The target is the S-layer protein C-terminal domain-containing protein from Lactobacillus bombicola.

Target sequence: MNKNSNGTDVTKVAVKKVIRHTAYVYDSNGTRLSKKYTSCTKVNTFGTKFIKGRKYYNLGNDKFIIATNIDGTLRKLKHNSYVYNNKIKRIKKKAIKKGKYIRTYGSAVQLTGKKYYIVGANKYVKKANF

Starting binder sequence: DEEEEEFLLHVAEMLGGEEMAEYLLEKSGGNLLRMAEIALRIAERRGAPEDILRMIRRVIERERRQ

Co-folded model of the target and the binder:
Amino acid sequence: MNKNSNGTDVTKVAVKKVIRHTAYVYDSNGTRLSKKYTSCTKVNTFGTKFIKGRKYYNLGNDKFIIATNIDGTLRKLKHNSYVYNNKIKRIKKKAIKKGKYIRTYGSAVQLTGKKYYIVGANKYVKKANF
Amino acid sequence: DEEEEEFLLHVAEMLGGEEMAEYLLEKSGGNLLRMAEIALRIAERRGAPEDILRMIRRVIERERRQ
Repeated sequence: MNKNSNGTDVTKVAVKKVIRHTAYVYDSNGTRLSKKYTSCTKVNTFGTKFIKGRKYYNLGNDKFIIATNIDGTLRKLKHNSYVYNNKIKRIKKKAIKKGKYIRTYGSAVQLTGKKYYIVGANKYVKKANF
Repeated sequence: DEEEEEFLLHVAEMLGGEEMAEYLLEKSGGNLLRMAEIALRIAERRGAPEDILRMIRRVIERERRQ
């Protein structure tokens, strides 16, 4: 397990990560700055840390993004759950079964009056199933 | 609430990977107080930093007041 560490004190090696949900930039105090990254953007990262109970990736130069926009949060489904695209069309015939663990990326988004989590590129599952 | 649940799951994953986060979800049954109590035990056993322990204890304290 790697706790917010690159394994060296002297030299930090960037690790490229893919952003999977719109991600605002924060400073080291957890204050949101004006810059944001869109989904599918790659960024260099230099480890993680918790700021005020939230996990962030360090981007260097006192810039941070919330880690669940990259790594997601592992959650358990409470219902059989279909996967939808951004037009709310099912993209797989079979639902994911109740009790499965899947990753949700970032905060839930509103699609046509309901909240969905992003679970992959152009893939959404209703928040109510969690 | 939802942010506190995410915090606990991220701490568990930091300490023991996906298996630890799954364990936390399973054993807590989705109850936030139980999640926090189990997470504290894990974090203490795994030697988590004191600031992480303090954050978990704050969740427990707040939940017990409800």

Every structure and binding outcome here is a computed prediction, and nothing has been measured.

How does the binder replacement Arg46Tyr change affinity for the target? It probably lowers it sharply against the baseline, the best design so far, which for now is the starting binder. Arg46, in the third helix, has no steady target contact, yet the variant cannot be placed reliably on the target. The contacts do not explain this, though an aromatic ring here might disturb the binder's own fold.

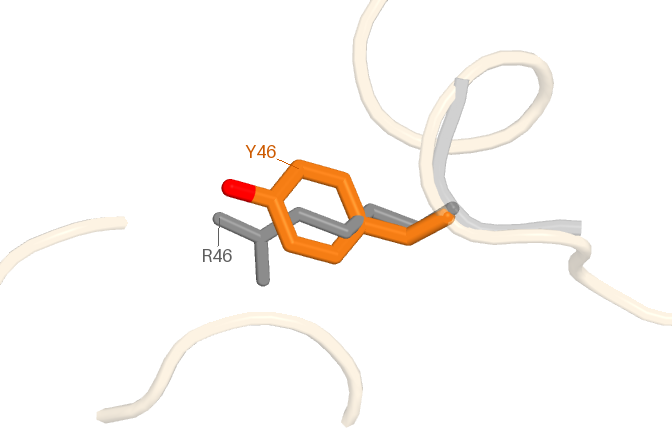
Arg46Tyr is laid onto the baseline's pose, with the old side chain gray and the new one orange; target residues, blue in these close-ups, are too distant to appear. Each close-up shows one of several predicted models, with close polar atoms joined by dashes; the text counts only contacts that most of the models share.

Would Gly16Trp hurt the binder's grip on the target? Yes, it is predicted to weaken binding greatly. The binder's Gly16 lies in a loop without lasting target contact, and the variant has no dependable binding pose. Glycine allows turns that other residues make poorly, so bulky tryptophan may strain the link between the first two helices.

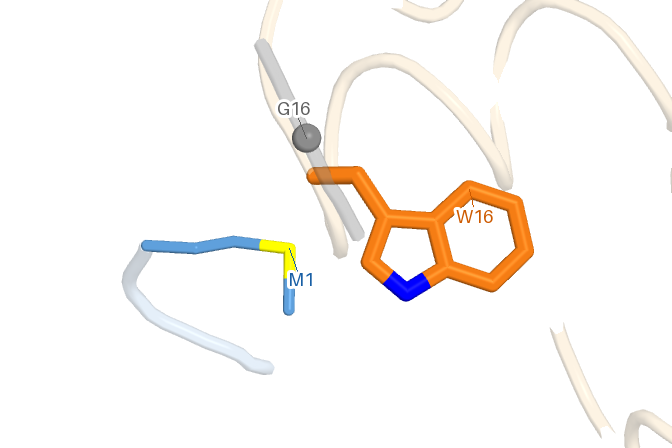
Gly16Trp is overlaid on the baseline's pose near the target's Met1.

True or false: would Met55Gln boost the binder's affinity? False; predicted affinity falls steeply. Met55, in the binder's fourth helix, only grazes the target's Lys52 and Gly53, and with glutamine the docking becomes uncertain. Such light contact hardly accounts for the loss, but a polar amide may be a poor substitute for methionine in the binder's own packing.

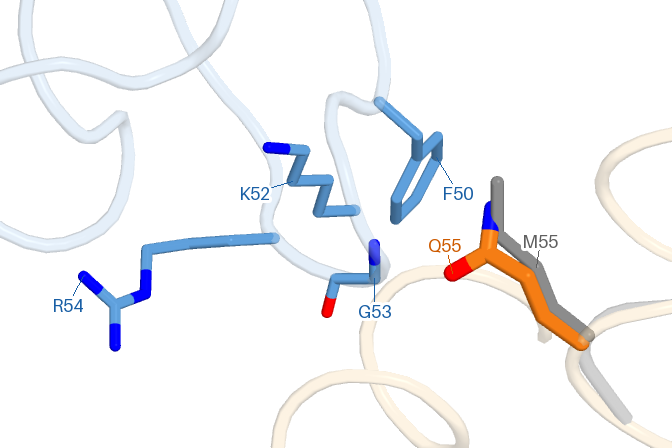
Met55Gln is overlaid on the baseline's pose beside the target's Phe50, Lys52, Gly53 and Arg54.

What consequence does Glu22Tyr have for binding? Modelled binding becomes weaker. In the binder's second helix, Glu22 rests against the target's Leu74 and Tyr101, and tyrosine does the same. The larger ring finds no new partner, while the binder's Glu18 stops packing against the target's Arg103, suggesting that the extra bulk shifts the helix.

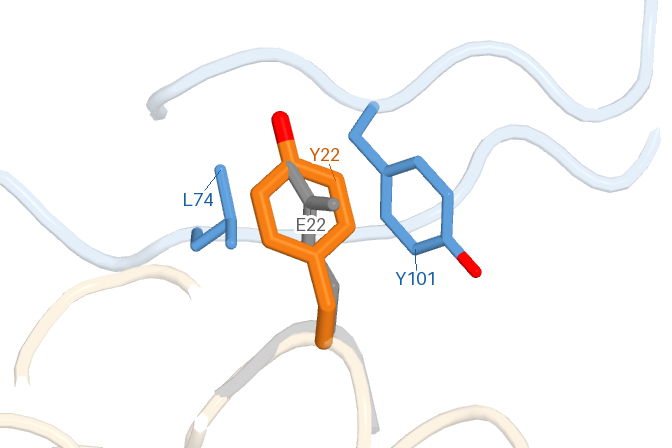
Glu22Tyr is shown with the target's Leu74 and Tyr101.

Which better describes Glu13Asn/Leu15Gln/Glu18Arg/Ile52Leu: a stronger binder than the baseline, or a weaker one? A much weaker one, by prediction, with no trustworthy pose. In the baseline, the binder's Glu13 and Glu18 form salt bridges with the target's Arg103, Ile52 packs against the target's Phe50, and Leu15 makes no steady contact. Removing both acids and bringing a positive charge toward Arg103 could be costly, but this trial cannot assign blame.

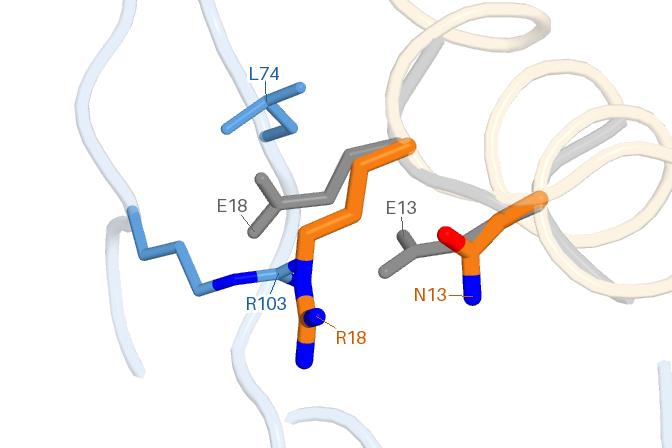
Glu18Arg and Glu13Asn are overlaid on the baseline's pose with the target's Leu74 and Arg103.

Can you tell whether binding gets worse or better with Leu15Phe/Glu26Ala/Gly47Met/Ile52Thr? Much worse, most likely, and no convincing complex emerges. Alanine cannot supply the salt bridge and hydrogen bond that the binder's Glu26 makes to the target's Lys76 and Tyr101. Threonine offers the target's Phe50 less nonpolar surface than Ile52 does. Leu15 and the loop residue Gly47 lack steady target contacts but may support the fold, so any of these replacements could contribute.

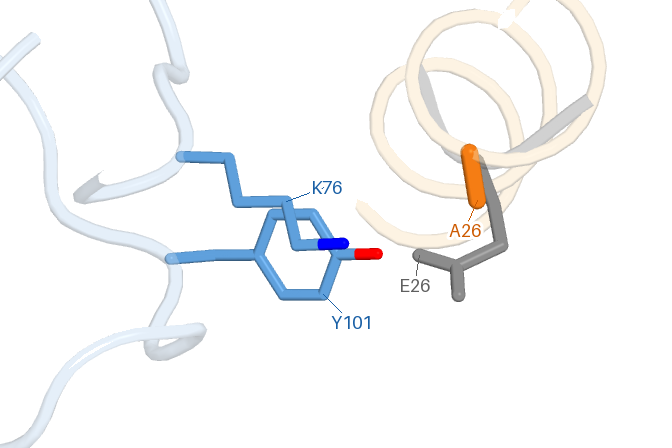
Glu26Ala is overlaid on the baseline's pose with the target's Lys76 and Tyr101.

How does Glu5Gln/Glu13Phe/Leu25Met/Met55Arg change affinity? It probably lowers it a great deal, leaving the binder's placement unresolved. Phenylalanine cannot keep Glu13's salt bridge to the target's Arg103, and methionine alters the side chain lying against the target's Arg75 and Tyr101. Glu5 and Met55 only brush the target, at Arg75 and at Lys52 and Gly53 respectively. Together the replacements make the binder less negative, which plausibly suits this basic surface poorly.

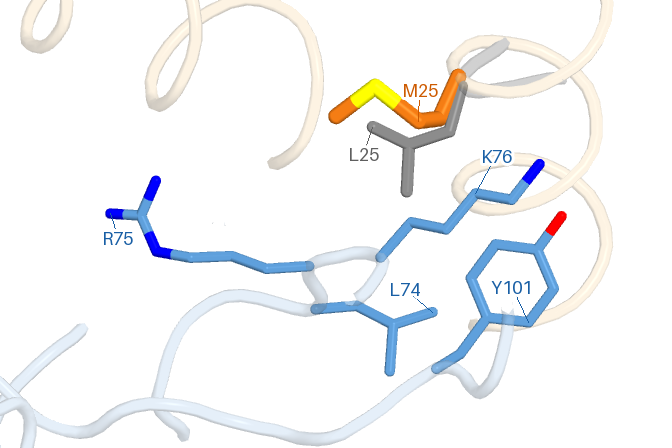
Leu25Met is overlaid on the baseline's pose among the target's Leu74, Arg75, Lys76 and Tyr101.

Would Met14Tyr hurt the binder's grip? Yes, the model has it weakening markedly. Met14, in the binder's first helix, packs against the target's Phe50, whereas tyrosine holds no steady contact. The binder's His10 gains packing on the target's Thr68, but Glu6 and Glu18 lose theirs on the target's Arg75 and Arg103. The rigid ring seems to fit badly where the flexible methionine lies.

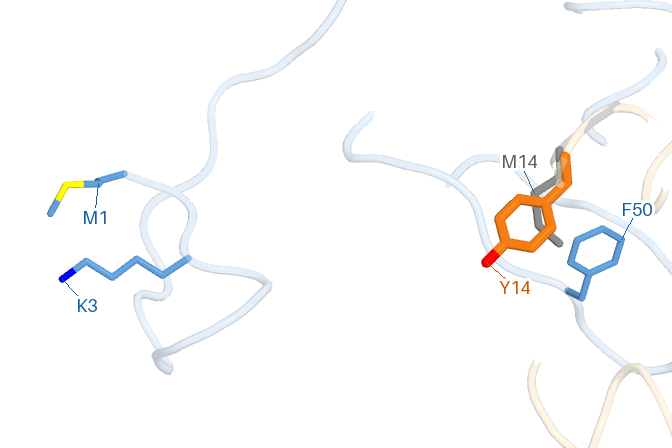
Met14Tyr is shown with the target's Met1, Lys3 and Phe50.

True or false: would Leu25Ile boost affinity? True, predicted affinity goes up, and this variant becomes the baseline. Leucine in the binder's second helix packs against the target's Arg75 and Tyr101; isoleucine keeps Tyr101 and leans on Lys76 instead of Arg75. The two side chains are equal in size and both nonpolar, so the gain presumably comes from shape, with isoleucine branching closer to the backbone.

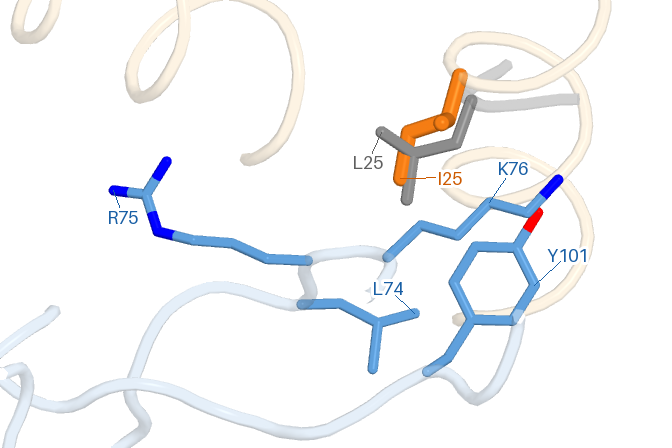
Leu25Ile is shown among the target's Leu74, Arg75, Lys76 and Tyr101.

What consequence does Glu4Asp have for binding? It is expected to become far weaker, with no well-defined pose. The binder's Glu4 has no steady target contact and the charge is unchanged, so the interface offers no explanation. Aspartate generally favors helices less than glutamate and might unsettle the start of the first helix.

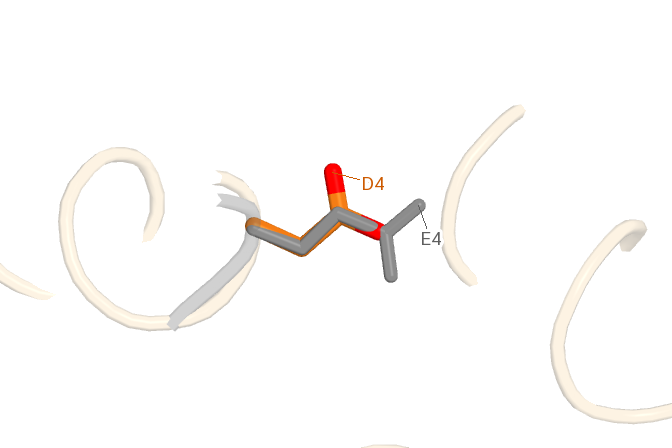
Glu4Asp is overlaid on the baseline's pose, with no target residue near enough to draw.

Is Glu26Gln a stronger binder than the baseline, or a weaker one? The prediction is a far weaker one that cannot be docked with confidence. The binder's Glu26 forms a salt bridge with the target's Lys76, and both packs against and hydrogen-bonds to the target's Tyr101. Glutamine keeps nearly the same shape and can still hydrogen-bond, which points to the negative charge as the important feature.

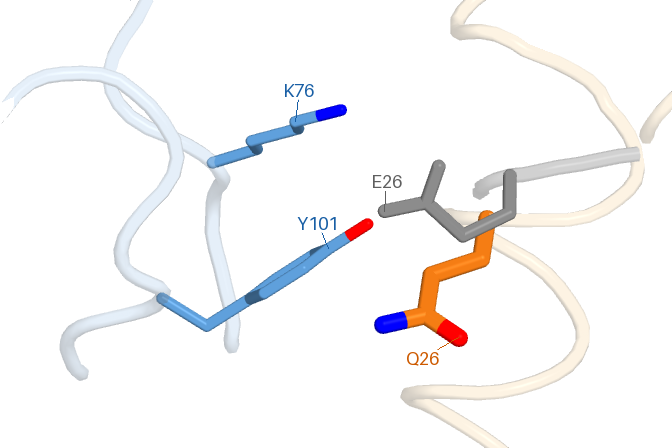
Glu26Gln is shown with the target's Lys76 and Tyr101.

Does binding get worse or better with Met14Asp? Better, most likely, and Asp14 joins Ile25 in the baseline. The binder gives up methionine's packing against the target's Phe50 and gains a salt bridge to the target's Lys55. Taken with the tyrosine trial, this suggests that the position profits more from a short acid reaching the lysine than from bulk beside the aromatic ring.

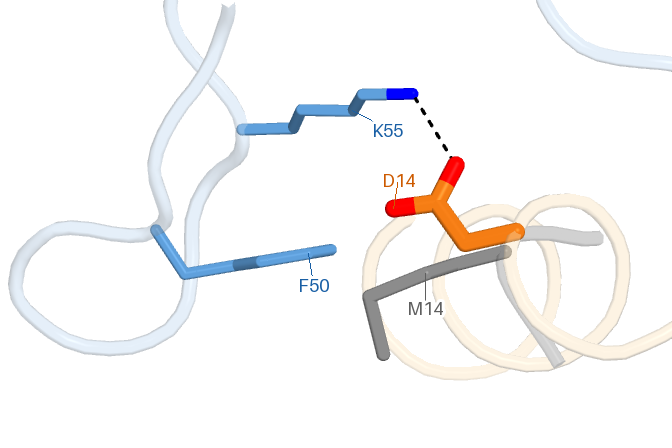
Met14Asp is shown with the target's Phe50 and Lys55.

How does Glu5Tyr change affinity? It probably lowers it. The binder's Glu5 merely skims the target's Arg75, while tyrosine packs against Thr73 and Arg75 and hydrogen-bonds to the backbone of Leu74. The binder's Glu6 also reaches the target's Thr68, and His10 reaches Ala67 and the Gly72 backbone. However, the binder's Glu2 loses its salt bridge to the target's Lys127, and both Leu9's packing and His10's hydrogen bond to Thr73 disappear. These losses apparently outweigh the gains.

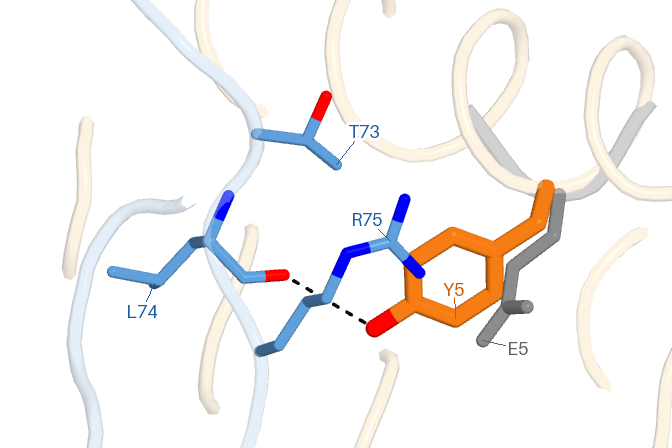
Glu5Tyr is shown with the target's Thr73, Leu74 and Arg75.

Would Glu5Tyr/Leu9Ile/Glu22Gln/Arg46Lys hurt the binder's grip? No, it is predicted to improve it, and all four replacements enter the baseline. Tyr5 makes the same contacts as in the previous trial, but now Ile9 preserves the packing on the target's Thr73 and Glu2 keeps its bridge to the target's Lys127. Gln22 retains the target's Tyr101 and releases Leu74, which the binder's Ile25 picks up. Lys46, like the arginine, has no steady target contact.

The binder's Glu6 again gains the target's Thr68, and His10 trades its hydrogen bond to Thr73 for one to the Gly72 backbone. Since Tyr5 alone is unfavorable, its companions evidently matter, though none can be credited individually.

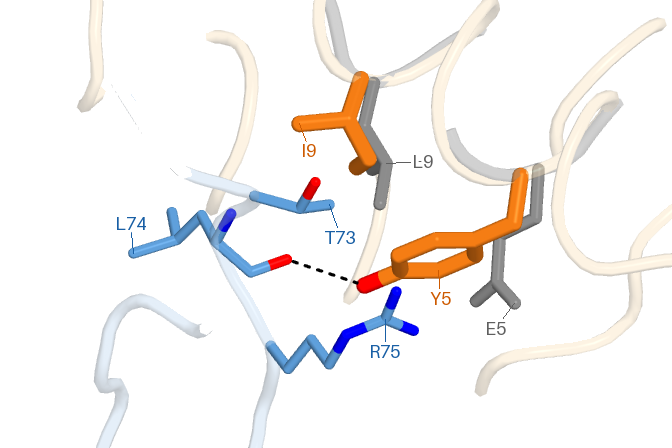
Glu5Tyr and Leu9Ile are shown with the target's Thr73, Leu74 and Arg75.

True or false: would Glu18Ala boost affinity? False; computed affinity stays about level, and the baseline keeps Glu18. This binder residue packs against the target's Leu74 and forms a salt bridge with Arg103, while alanine scarcely reaches either. The bridge seems dispensable, perhaps because the binder's Glu13 also pairs with Arg103.

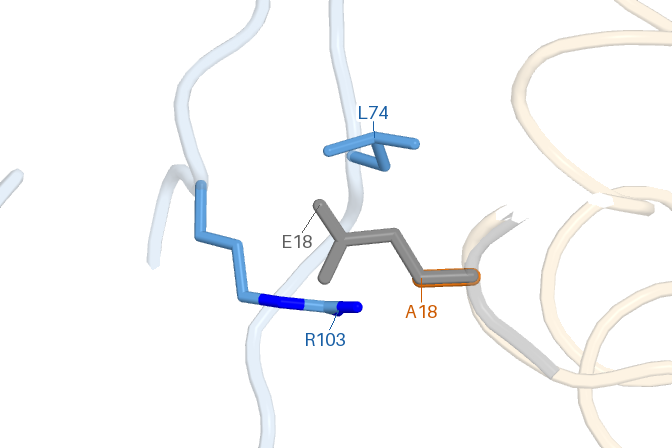
Glu18Ala is shown with the target's Leu74 and Arg103.

What consequence does Glu2Leu/Ile9Leu/Glu13Gln/Ile25Phe have for binding? Predicted binding becomes much weaker, and the pose is left in doubt. The binder loses the charge of Glu2, which bridges the target's Arg75 and Lys127 and hydrogen-bonds to Tyr117, and that of Glu13, which pairs with Arg103. Leucine reshapes the contact with the target's Thr73, and phenylalanine may crowd its Leu74 and Tyr101. The effects of charge and shape cannot be separated here.

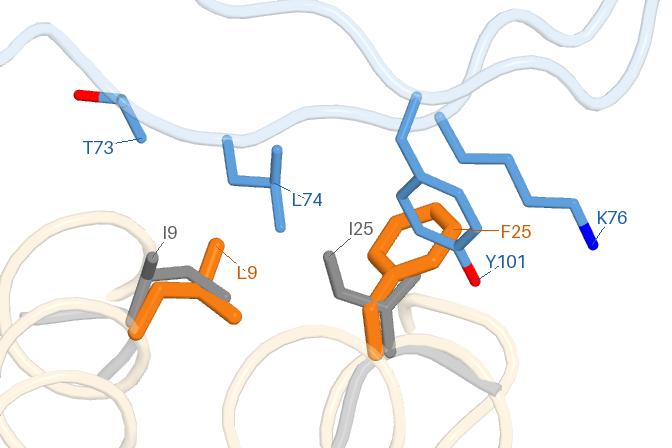
Ile25Phe and Ile9Leu are overlaid on the baseline's pose with the target's Thr73, Leu74, Lys76 and Tyr101.

Which better describes Glu2Arg/Phe7Lys/His10Phe/Asp14Arg: a stronger binder or a weaker one? A far weaker one is expected, with no credible docking. Arginines replace the binder acids paired with the target's Arg75, Lys127 and Lys55, inviting repulsion. Lysine removes the Phe7 ring from the target's Phe50 and Gly53. Phenylalanine might mimic His10's packing against Phe50, Lys55 and Thr68, but its ring cannot hydrogen-bond to the Gly72 backbone. Any of these could share in the loss.

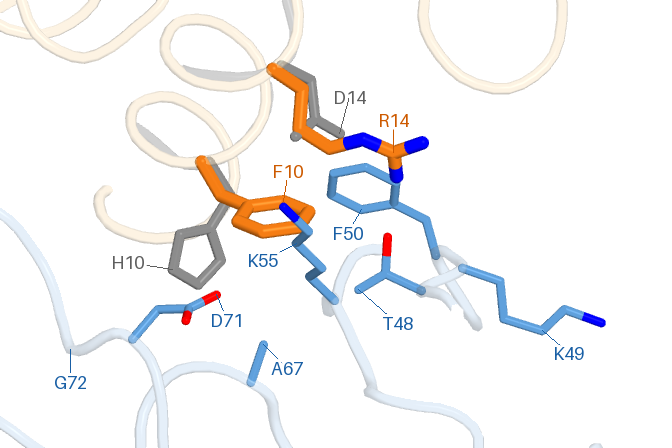
His10Phe and Asp14Arg are overlaid on the baseline's pose near target residues including Phe50, Lys55, Ala67 and Gly72.

The best design overall carries Glu5Tyr/Leu9Ile/Met14Asp/Glu22Gln/Leu25Ile/Arg46Lys. It is predicted to bind far better than the starting binder, and its interface is modelled with confidence.

Final binder sequence: DEEEYEFLIHVAEDLGGEEMAQYLIEKSGGNLLRMAEIALRIAERKGAPEDILRMIRRVIERERRQ

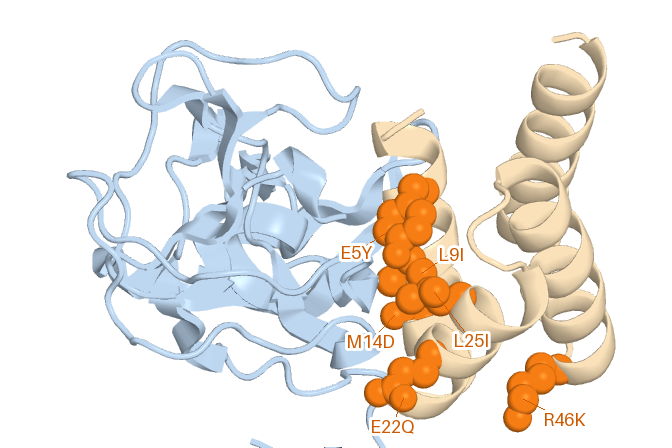
The whole final complex shows the target in pale blue and the binder in pale orange, with side chains that differ from the start as orange spheres.

For this target, the predictions favor a binder whose first two helices present acids to a positively charged surface. The clearest cases are the binder's Asp14 facing the target's Lys55 and Glu26 facing Lys76. The binder's Glu2, Glu3, Glu6 and Glu13 add bridges to the target's Lys127, Arg54, Arg75 and Arg103, though none is tested alone, while Glu18 appears optional.

Between the charges, the predictions favor closely fitted packing. The binder's Phe7, His10, Val11, Ile52 and Met55 gather around the target's Phe50, with His10 also hydrogen-bonding to the Gly72 backbone. Isoleucine at binder position 25 suits the target's Leu74 and Tyr101. Tyr5 and Ile9 cover the target's Thr73, but the tyrosine is favored only in the design that also carries Ile9, Gln22 and Lys46.

The predictions argue against tyrosine at binder positions 14 and 22, against neutralizing Glu26, and against combinations that strip away acids or add positive charge at the interface. They also counsel care at binder positions 4, 16, 46 and 55, where a single replacement can sharply reduce modelled binding despite little or no contact with the target.